# An antibody against bacterial thioredoxin

Our target was a bacterial thioredoxin, a member of a family of small proteins that reduce disulfide bonds.

Target sequence: MSVSENKNINKDPNLTSKTLTTDLKSNKAINNKKQEKLPKLIDLGADKCIPCKMMKPILEELKASYAGKLDVEIIDVWENPKEGDKYGISIIPTQIFFDPEGKEFYRHEGFMSKEDILNTFKQKGMKLD

The starting antibody Fv: VH: EVQLVESGGGLVQPGGSLRLSCAASGFTYDDYWAHWVRQAPGKGLEWVASIYTDDGDTYYADSVKGRFTISADTSKNTAYLQMNSLRAEDTAVYYCAREDYDYPGYGSMAYWGQGTLVTVSS VL: DIQMTQSPSSLSASVGDRVTITCRASQSGLTAAAWYQQKPGKAPKLLIYSNKYLASGVPSRFSGSRSGTDFTLTISSLQPEDFATYYCQQYAINKPDDTTFGQGTKVEIK

Predicted starting complex, target first:
Amino acid sequence: MSVSENKNINKDPNLTSKTLTTDLKSNKAINNKKQEKLPKLIDLGADKCIPCKMMKPILEELKASYAGKLDVEIIDVWENPKEGDKYGISIIPTQIFFDPEGKEFYRHEGFMSKEDILNTFKQKGMKLD
Amino acid sequence: EVQLVESGGGLVQPGGSLRLSCAASGFTYDDYWAHWVRQAPGKGLEWVASIYTDDGDTYYADSVKGRFTISADTSKNTAYLQMNSLRAEDTAVYYCAREDYDYPGYGSMAYWGQGTLVTVSS
Amino acid sequence: DIQMTQSPSSLSASVGDRVTITCRASQSGLTAAAWYQQKPGKAPKLLIYSNKYLASGVPSRFSGSRSGTDFTLTISSLQPEDFATYYCQQYAINKPDDTTFGQGTKVEIK
């Protein structure tokens, strides 16, 4: 990896095979923990859904303004049809809110303002500022 | 204060053509979906065609594919339905419809014109 | 394509009755429903959009719900102005061209 190693670090097998395997598992666990350490917002939508298009500048602004503080993921369900089934949605746009442990605590259907998104996290006790 | 007005219906022989227009006023969105829905006398509603005006992509019911063409002129706030190779079963009131993008989701038709009658008969 | 069955095709009811109309889809997943009221000689009027939301100006006696592939319109206490034909519309939210109307339910005075 170096990573390269491009070897890249996510392919870092073996000091001995056991040691490297252990290191890889530890890295995955750490990465999973890091992922669960930020609150997360997922927006599921599509480009030809007009309310979804209205969400896009809000989501991009949140992604930029809260980098490192909030994980923002934008999912297009026309390009990724199975993602709607995975999250059990029936309306787009839908916003799904996760705490830092990766647990969903709220979801909203339709257009949602930036202020309402931020207040939803604050009401759950998360300070993003 | 939003309004949709269809025009261009009338009597036409089988195999003939008609062009319907749907003039819209009071809408504020630059990009939108426009829809045509028809209703044969005494029958239910049947979706016919839709257009997404941002990219011009068009969508048709199987019953009209290859014969009907939906289009839009966004500078005039007008959608059109060109109907070719008309058949007796195309006889219906034709409605245009638009969505309200202040509503959650998409796909529902919040605004309807009063319809224009197309009669296809010898 | 979504296949749908709207039931009943007609019903007779009295003012004050609770009325339930069902629209069933052939498959689950990324679909949503809207409900329309139509009176003779008039254009359809949107009542319920996105399964459960009331359109502007629609009385609160109208409600919509979804359970799996079943979409339901309920009128909690029928009023004289509610005698009309009702249509469901079901549409996919992950495809651009998958929308279908039910065949309609005529609600008549008993």

The site combined a hydrophobic patch, including I50, P51, W78, I91 and I92, with the charged residues K48, K53 and E109. Antibody residues always carry the label heavy or light, unlabelled residues belong to the target, and numbering runs sequentially along each chain.

Every structure and outcome here came from computational prediction, and none was measured. Each mutant was built on, and compared with, the best design so far, which we'll call the parent.

## The hydrophobic patch and its rim

The first mutant combined heavy Y101R and light L30Y. The tyrosine had rested on I50 and P51, the leucine on G84 and I89. The prediction marked the pair as affinity-reducing. Light Y30 hydrogen-bonded to the backbone of P81, G84 and D85, but heavy R101 kept only I50. Losing an aromatic ring against proline may have outweighed the new bonds.

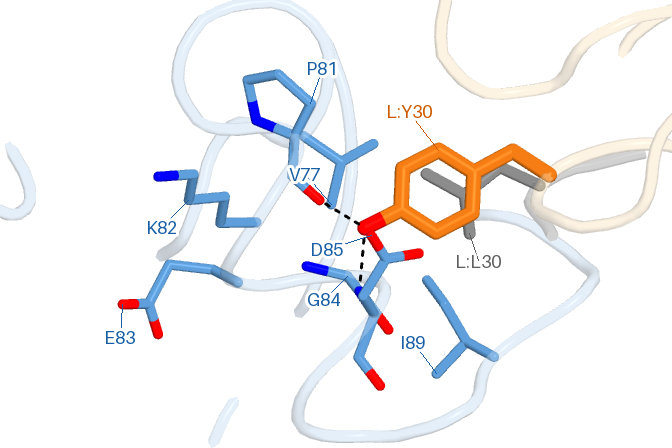
Light L30Y is shown near P81, G84, D85 and I89, with the old side chain gray, the new one orange and target residues blue. The close-ups each come from a single predicted structure, whose polar contacts are dashed; some don't hold up in repeat predictions, and the text doesn't count them.

Next came heavy Y29W, where the tyrosine had grazed I50 and M54, and light S50V, where the serine had sat against I91. This mutant's predicted grip was far looser than the parent's. The valine still met I91, while the tryptophan found no lasting contact. Heavy Y52 left I50 and light K52 lost its salt bridge to E109, suggesting that the added bulk disturbed neighbours.

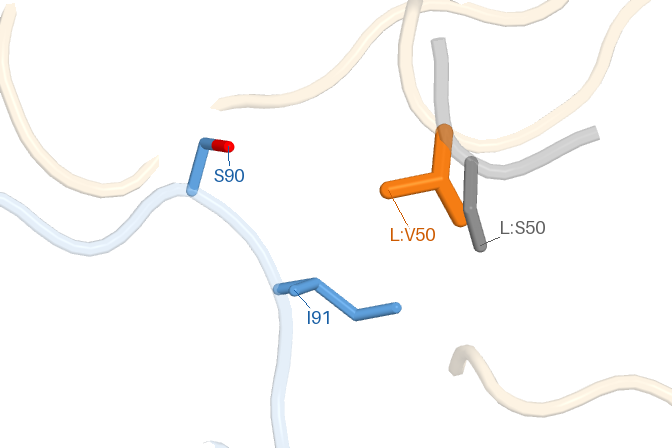
Light S50V is shown beside S90 and I91.

## The charges at E109 and K48

Light Y53K replaced a tyrosine that touched I91 and hydrogen-bonded to E109, while light P96Y replaced a proline lying on W78. Together they were expected to lower affinity. Both positions kept their partners, and light K53 formed a salt bridge with E109, but the pose shifted and light K52 lost its own. The new lysine may simply have displaced its neighbour.

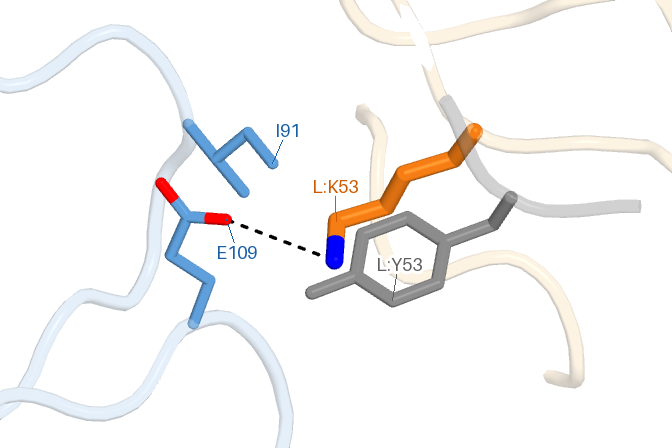
Light Y53K is shown with I91 and E109.

Heavy D57R changed an aspartate paired with K48, and light Y53D changed that same tyrosine at I91 and E109. The modelled result was a large regression from the parent. No reliable pose emerged, so there were no contacts to read. Repulsion was a plausible cause, since each substitution set like charges together.

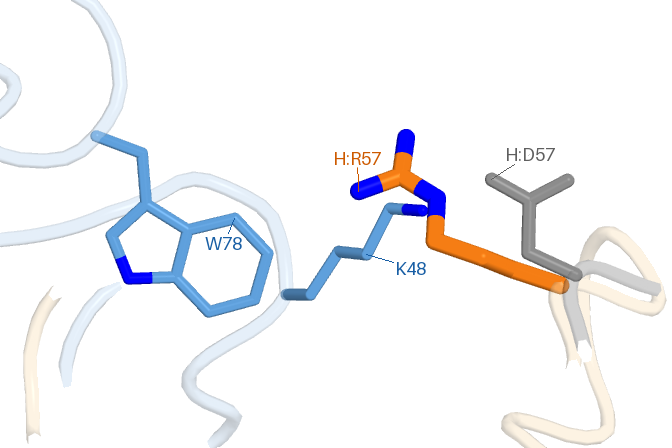
Heavy D57R is shown near K48 and W78, with the mutant laid onto the parent's pose.

## Heavy CDR3

Heavy Y101H altered the ring on I50 and P51, and heavy G105S altered a glycine that skimmed P51, I91, I92, P93 and G110. The pair was computed to be roughly affinity-neutral. The histidine packed only on I50, while backbone hydrogen bonds appeared from heavy P104 to F111 and from heavy Y106 to I92. Gains and losses may have cancelled, and neither substitution was kept.

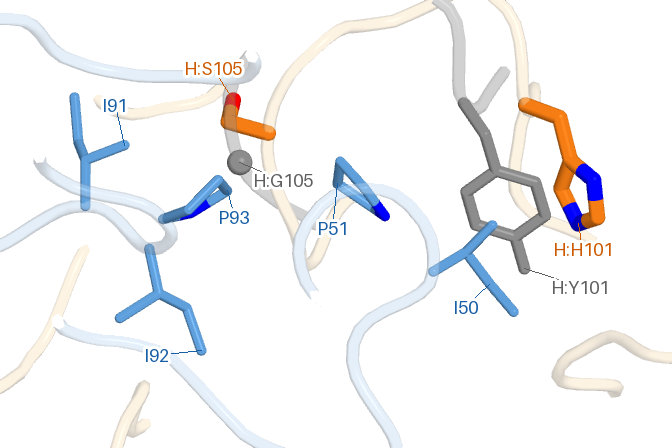
Heavy G105S and Y101H are shown among I50, P51, I91, I92 and P93.

Heavy P104V and light T31I changed residues in glancing contact, the proline with E109 and G110, the threonine with S90. The predicted grip was about as tight as before. The valine only brushed G110 and the isoleucine S90, probably burying little extra surface. The starting design remained the parent.

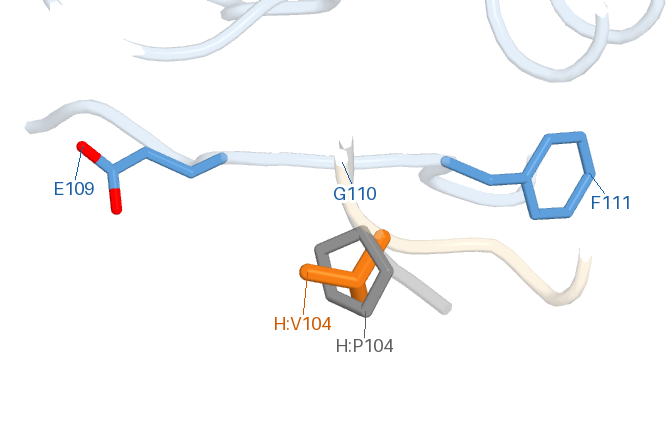
Heavy P104V is shown beside E109, G110 and F111.

## The edges near K53, P81 and S90

The next mutant carried heavy D54G with light G29T, A32S and N94D. Heavy D54 had formed a salt bridge with K53, light G29 and A32 had grazed D85 and S90 respectively, and light N94 had leaned on V77. The set was expected to raise affinity, and it became the parent. Light S32 hydrogen-bonded to the S90 backbone and light D94 met P81, although heavy positions 31 and 54 lost their bridges to K53. The serine's bond may have helped, but no substitution was tested alone.

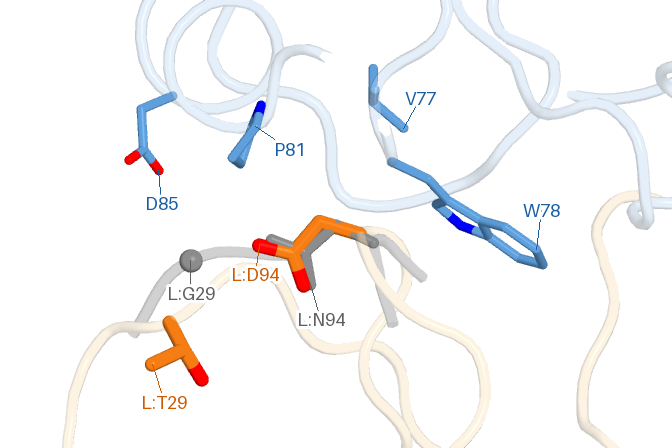
Light N94D and G29T are shown with V77, W78, P81 and D85.

Then came heavy D57Y and G105L with light N51I and D94L. In that order, the old residues had paired with K48, skimmed the hydrophobic patch, hydrogen-bonded to S90 and rested on P81. The prediction was a steep step back from the parent. Heavy L105 gained packing around I91 and light L94 met V77, but K48 lost its bonds to heavy positions 57 and 59, and light I51 only brushed S90. Nonpolar contact seemed a poor exchange for polar partners.

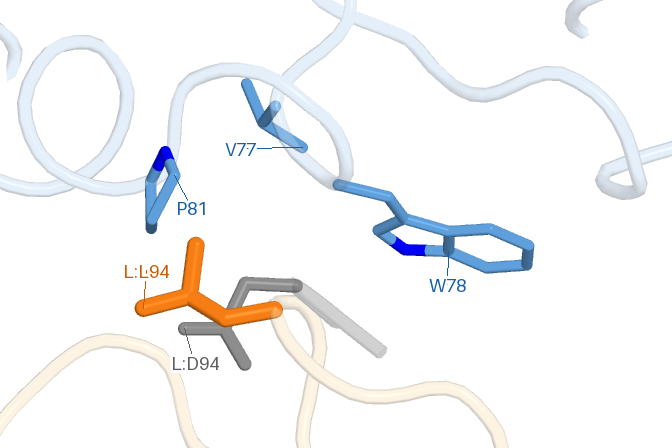
Light D94L is shown near V77, W78 and P81.

## The CDR2 loops and their neighbours

Heavy Y52Q, D57L and G105F arrived with light P96Y. The tyrosine had lain against K48 and I50, the aspartate had paired with K48, the glycine had skimmed the patch, and the proline had touched W78. The combination was predicted to be strongly affinity-reducing. Heavy Q52 kept only I50, and K48 lost its bonds to heavy positions 55, 57 and 59. Leaving that charge against a leucine was probably costly.

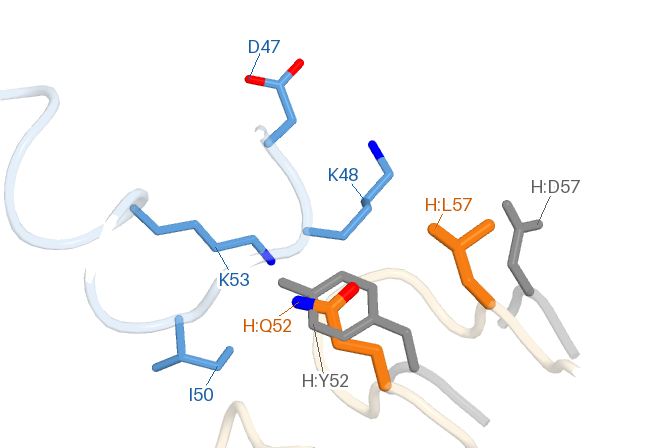
Heavy Y52Q and D57L are shown with K48, I50 and K53.

Heavy Y101K replaced the ring on I50, and light Y53W the ring at I91 and E109. The modelled grip was looser than before. The lysine still reached I50, but the tryptophan scarcely met E109, and heavy Y106 came away from C49 and I92. The missing hydroxyl and the thinner central packing could both have contributed.

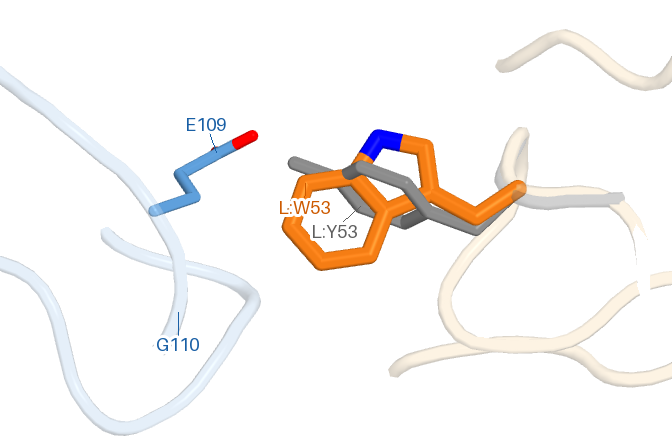
Light Y53W is shown near E109 and G110, with the parent laid onto the new pose.

Heavy Y52I and Y59T changed the tyrosine lying on K48 and I50 and the one hydrogen-bonded to K48. They were expected to lower affinity sharply. The isoleucine retained both partners, but the threonine made no stable contact, and heavy W33 stopped packing against K48. Shorter side chains apparently could not enclose the lysine as well.

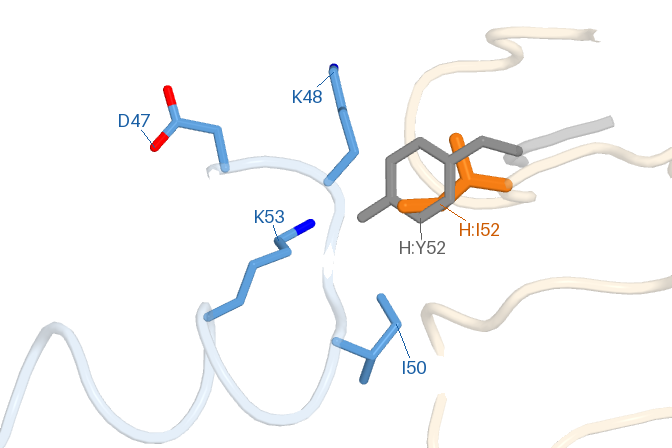
Heavy Y52I is shown beside K48, I50 and K53.

Heavy Y106P changed the ring that met C49, W78 and I92, and light S50H the serine against I91. The computed outcome was a regression from the parent. The proline kept only I92, and although the histidine stayed on I91, light K52 lost its bridge to E109. Reduced aromatic cover and crowding in light CDR2 were both plausible reasons.

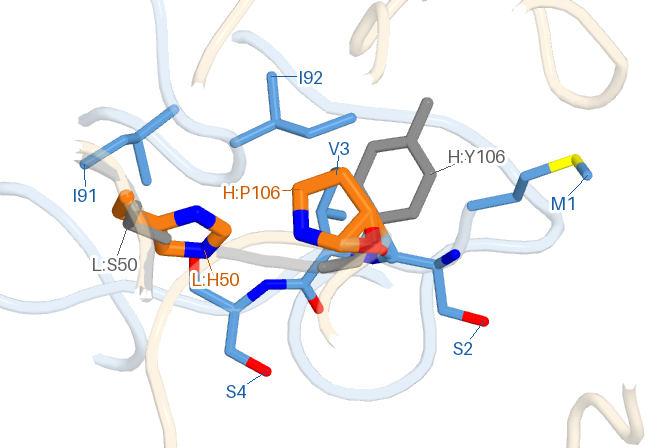
Heavy Y106P and light S50H are shown with I91, I92 and target residues M1 to S4, with the parent laid onto the new pose.

Heavy D31A altered an aspartate that now only grazed I50 and K53, and heavy Y52S altered the tyrosine on K48 and I50. The prediction classed them as strongly affinity-reducing. The alanine brushed I50, the serine hardly reached K48, and heavy Y59 lost its hydrogen bond there. As with glutamine and isoleucine, removing this ring seemed to unsettle the lysine's surroundings, though it was never the only change.

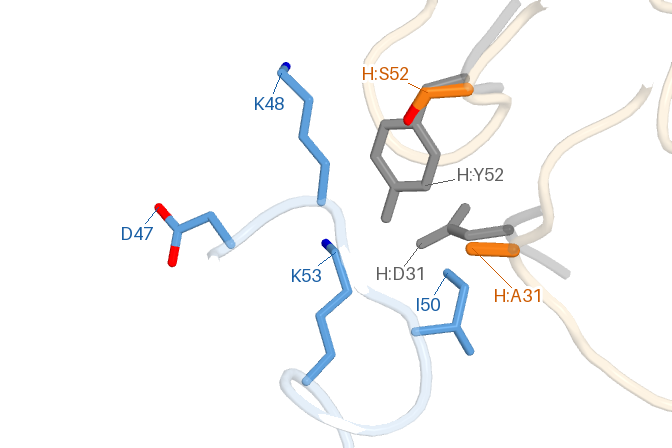
Heavy Y52S and D31A are shown with K48, I50 and K53.

## Around S90, I92 and G110

Heavy P104R was paired with light T31I. The proline had lightly touched E109 and G110, and the threonine S90. The predicted grip was tighter than before, and this mutant became the parent. The arginine settled against G110, while the isoleucine still only brushed S90. The long side chain may have reached where valine could not, although that earlier pairing had a different parent.

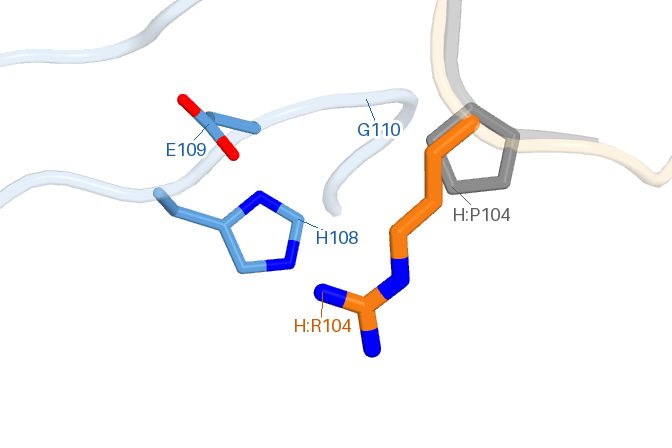
Heavy P104R is shown beside H108, E109 and G110.

Heavy Y32V changed a tyrosine at the fringe of I50, and light S32F the serine bonded to the S90 backbone. These were expected to lower affinity greatly. The valine stayed marginal, the serine's bond vanished, and the pose shifted, with light N51 also losing its bond to S90. The phenyl ring was probably too bulky for this polar spot.

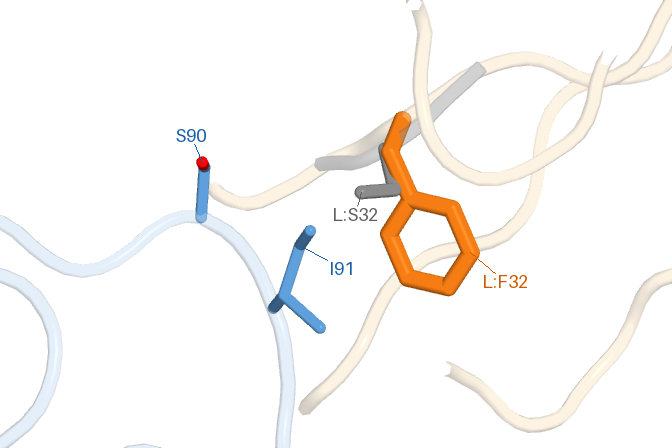
Light S32F is shown with S90 and I91.

Heavy G105S and Y106W changed the glycine skimming the patch and the tyrosine on C49, W78 and I92. The prediction was an improvement on the parent, and both were kept. The tryptophan held the same partners and added a backbone hydrogen bond to I92, while heavy R104 moved from G110 to pack against F111 and bond with its backbone. Equivalent bonds had appeared in the earlier heavy G105S mutant, so the serine may have shaped the loop while the larger ring covered more surface.

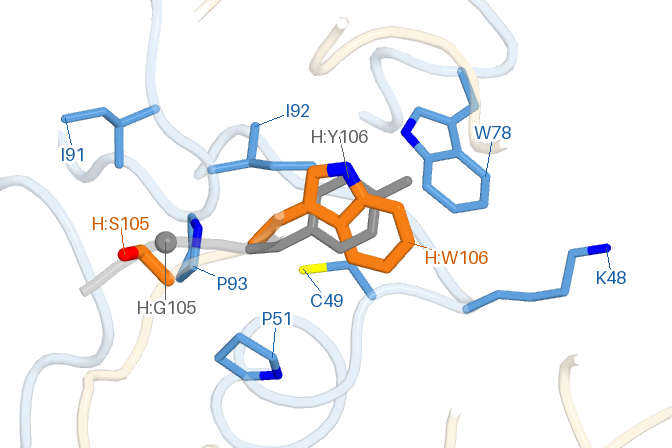
Heavy Y106W and G105S are shown among C49, P51, W78, I91 and I92.

## The whole interface

That mutant was the best overall, predicted to bind far better than the starting design. It carried heavy D54G, P104R, G105S and Y106W, with light G29T, T31I, A32S and N94D.

Final sequence: VH: EVQLVESGGGLVQPGGSLRLSCAASGFTYDDYWAHWVRQAPGKGLEWVASIYTGDGDTYYADSVKGRFTISADTSKNTAYLQMNSLRAEDTAVYYCAREDYDYRSWGSMAYWGQGTLVTVSS VL: DIQMTQSPSSLSASVGDRVTITCRASQSTLISAAWYQQKPGKAPKLLIYSNKYLASGVPSRFSGSRSGTDFTLTISSLQPEDFATYYCQQYAIDKPDDTTFGQGTKVEIK

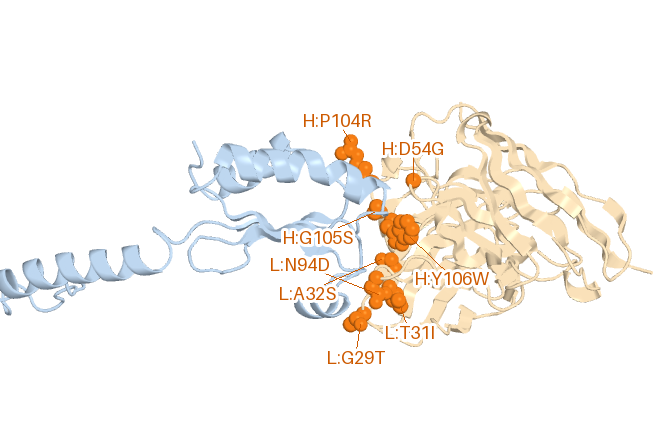
The final complex is shown with the target pale blue, the antibody pale orange and the substituted side chains as orange spheres.

So what did this target want? Substitutions always came in groups, which made each lesson an inference. At the hydrophobic centre, the predictions favored a large aromatic at heavy 106 against C49, W78 and I92, a small residue at heavy 105, arginine at heavy 104 and tyrosine at heavy 101. Light I93 and P96 supplied further packing. Around K48, they favored the acids heavy D55 and D57 together with the rings of heavy W33, Y52 and Y59. They also favored small polar residues at light 32 and 50, with light K52 and Y53 facing E109.

Salt bridges to K53 appeared dispensable. What the predictions argued against was stripping K48 of its partners, setting like charges beside K48 or E109, giving up the interface's aromatic rings, and crowding S90 and I91 with bulky side chains.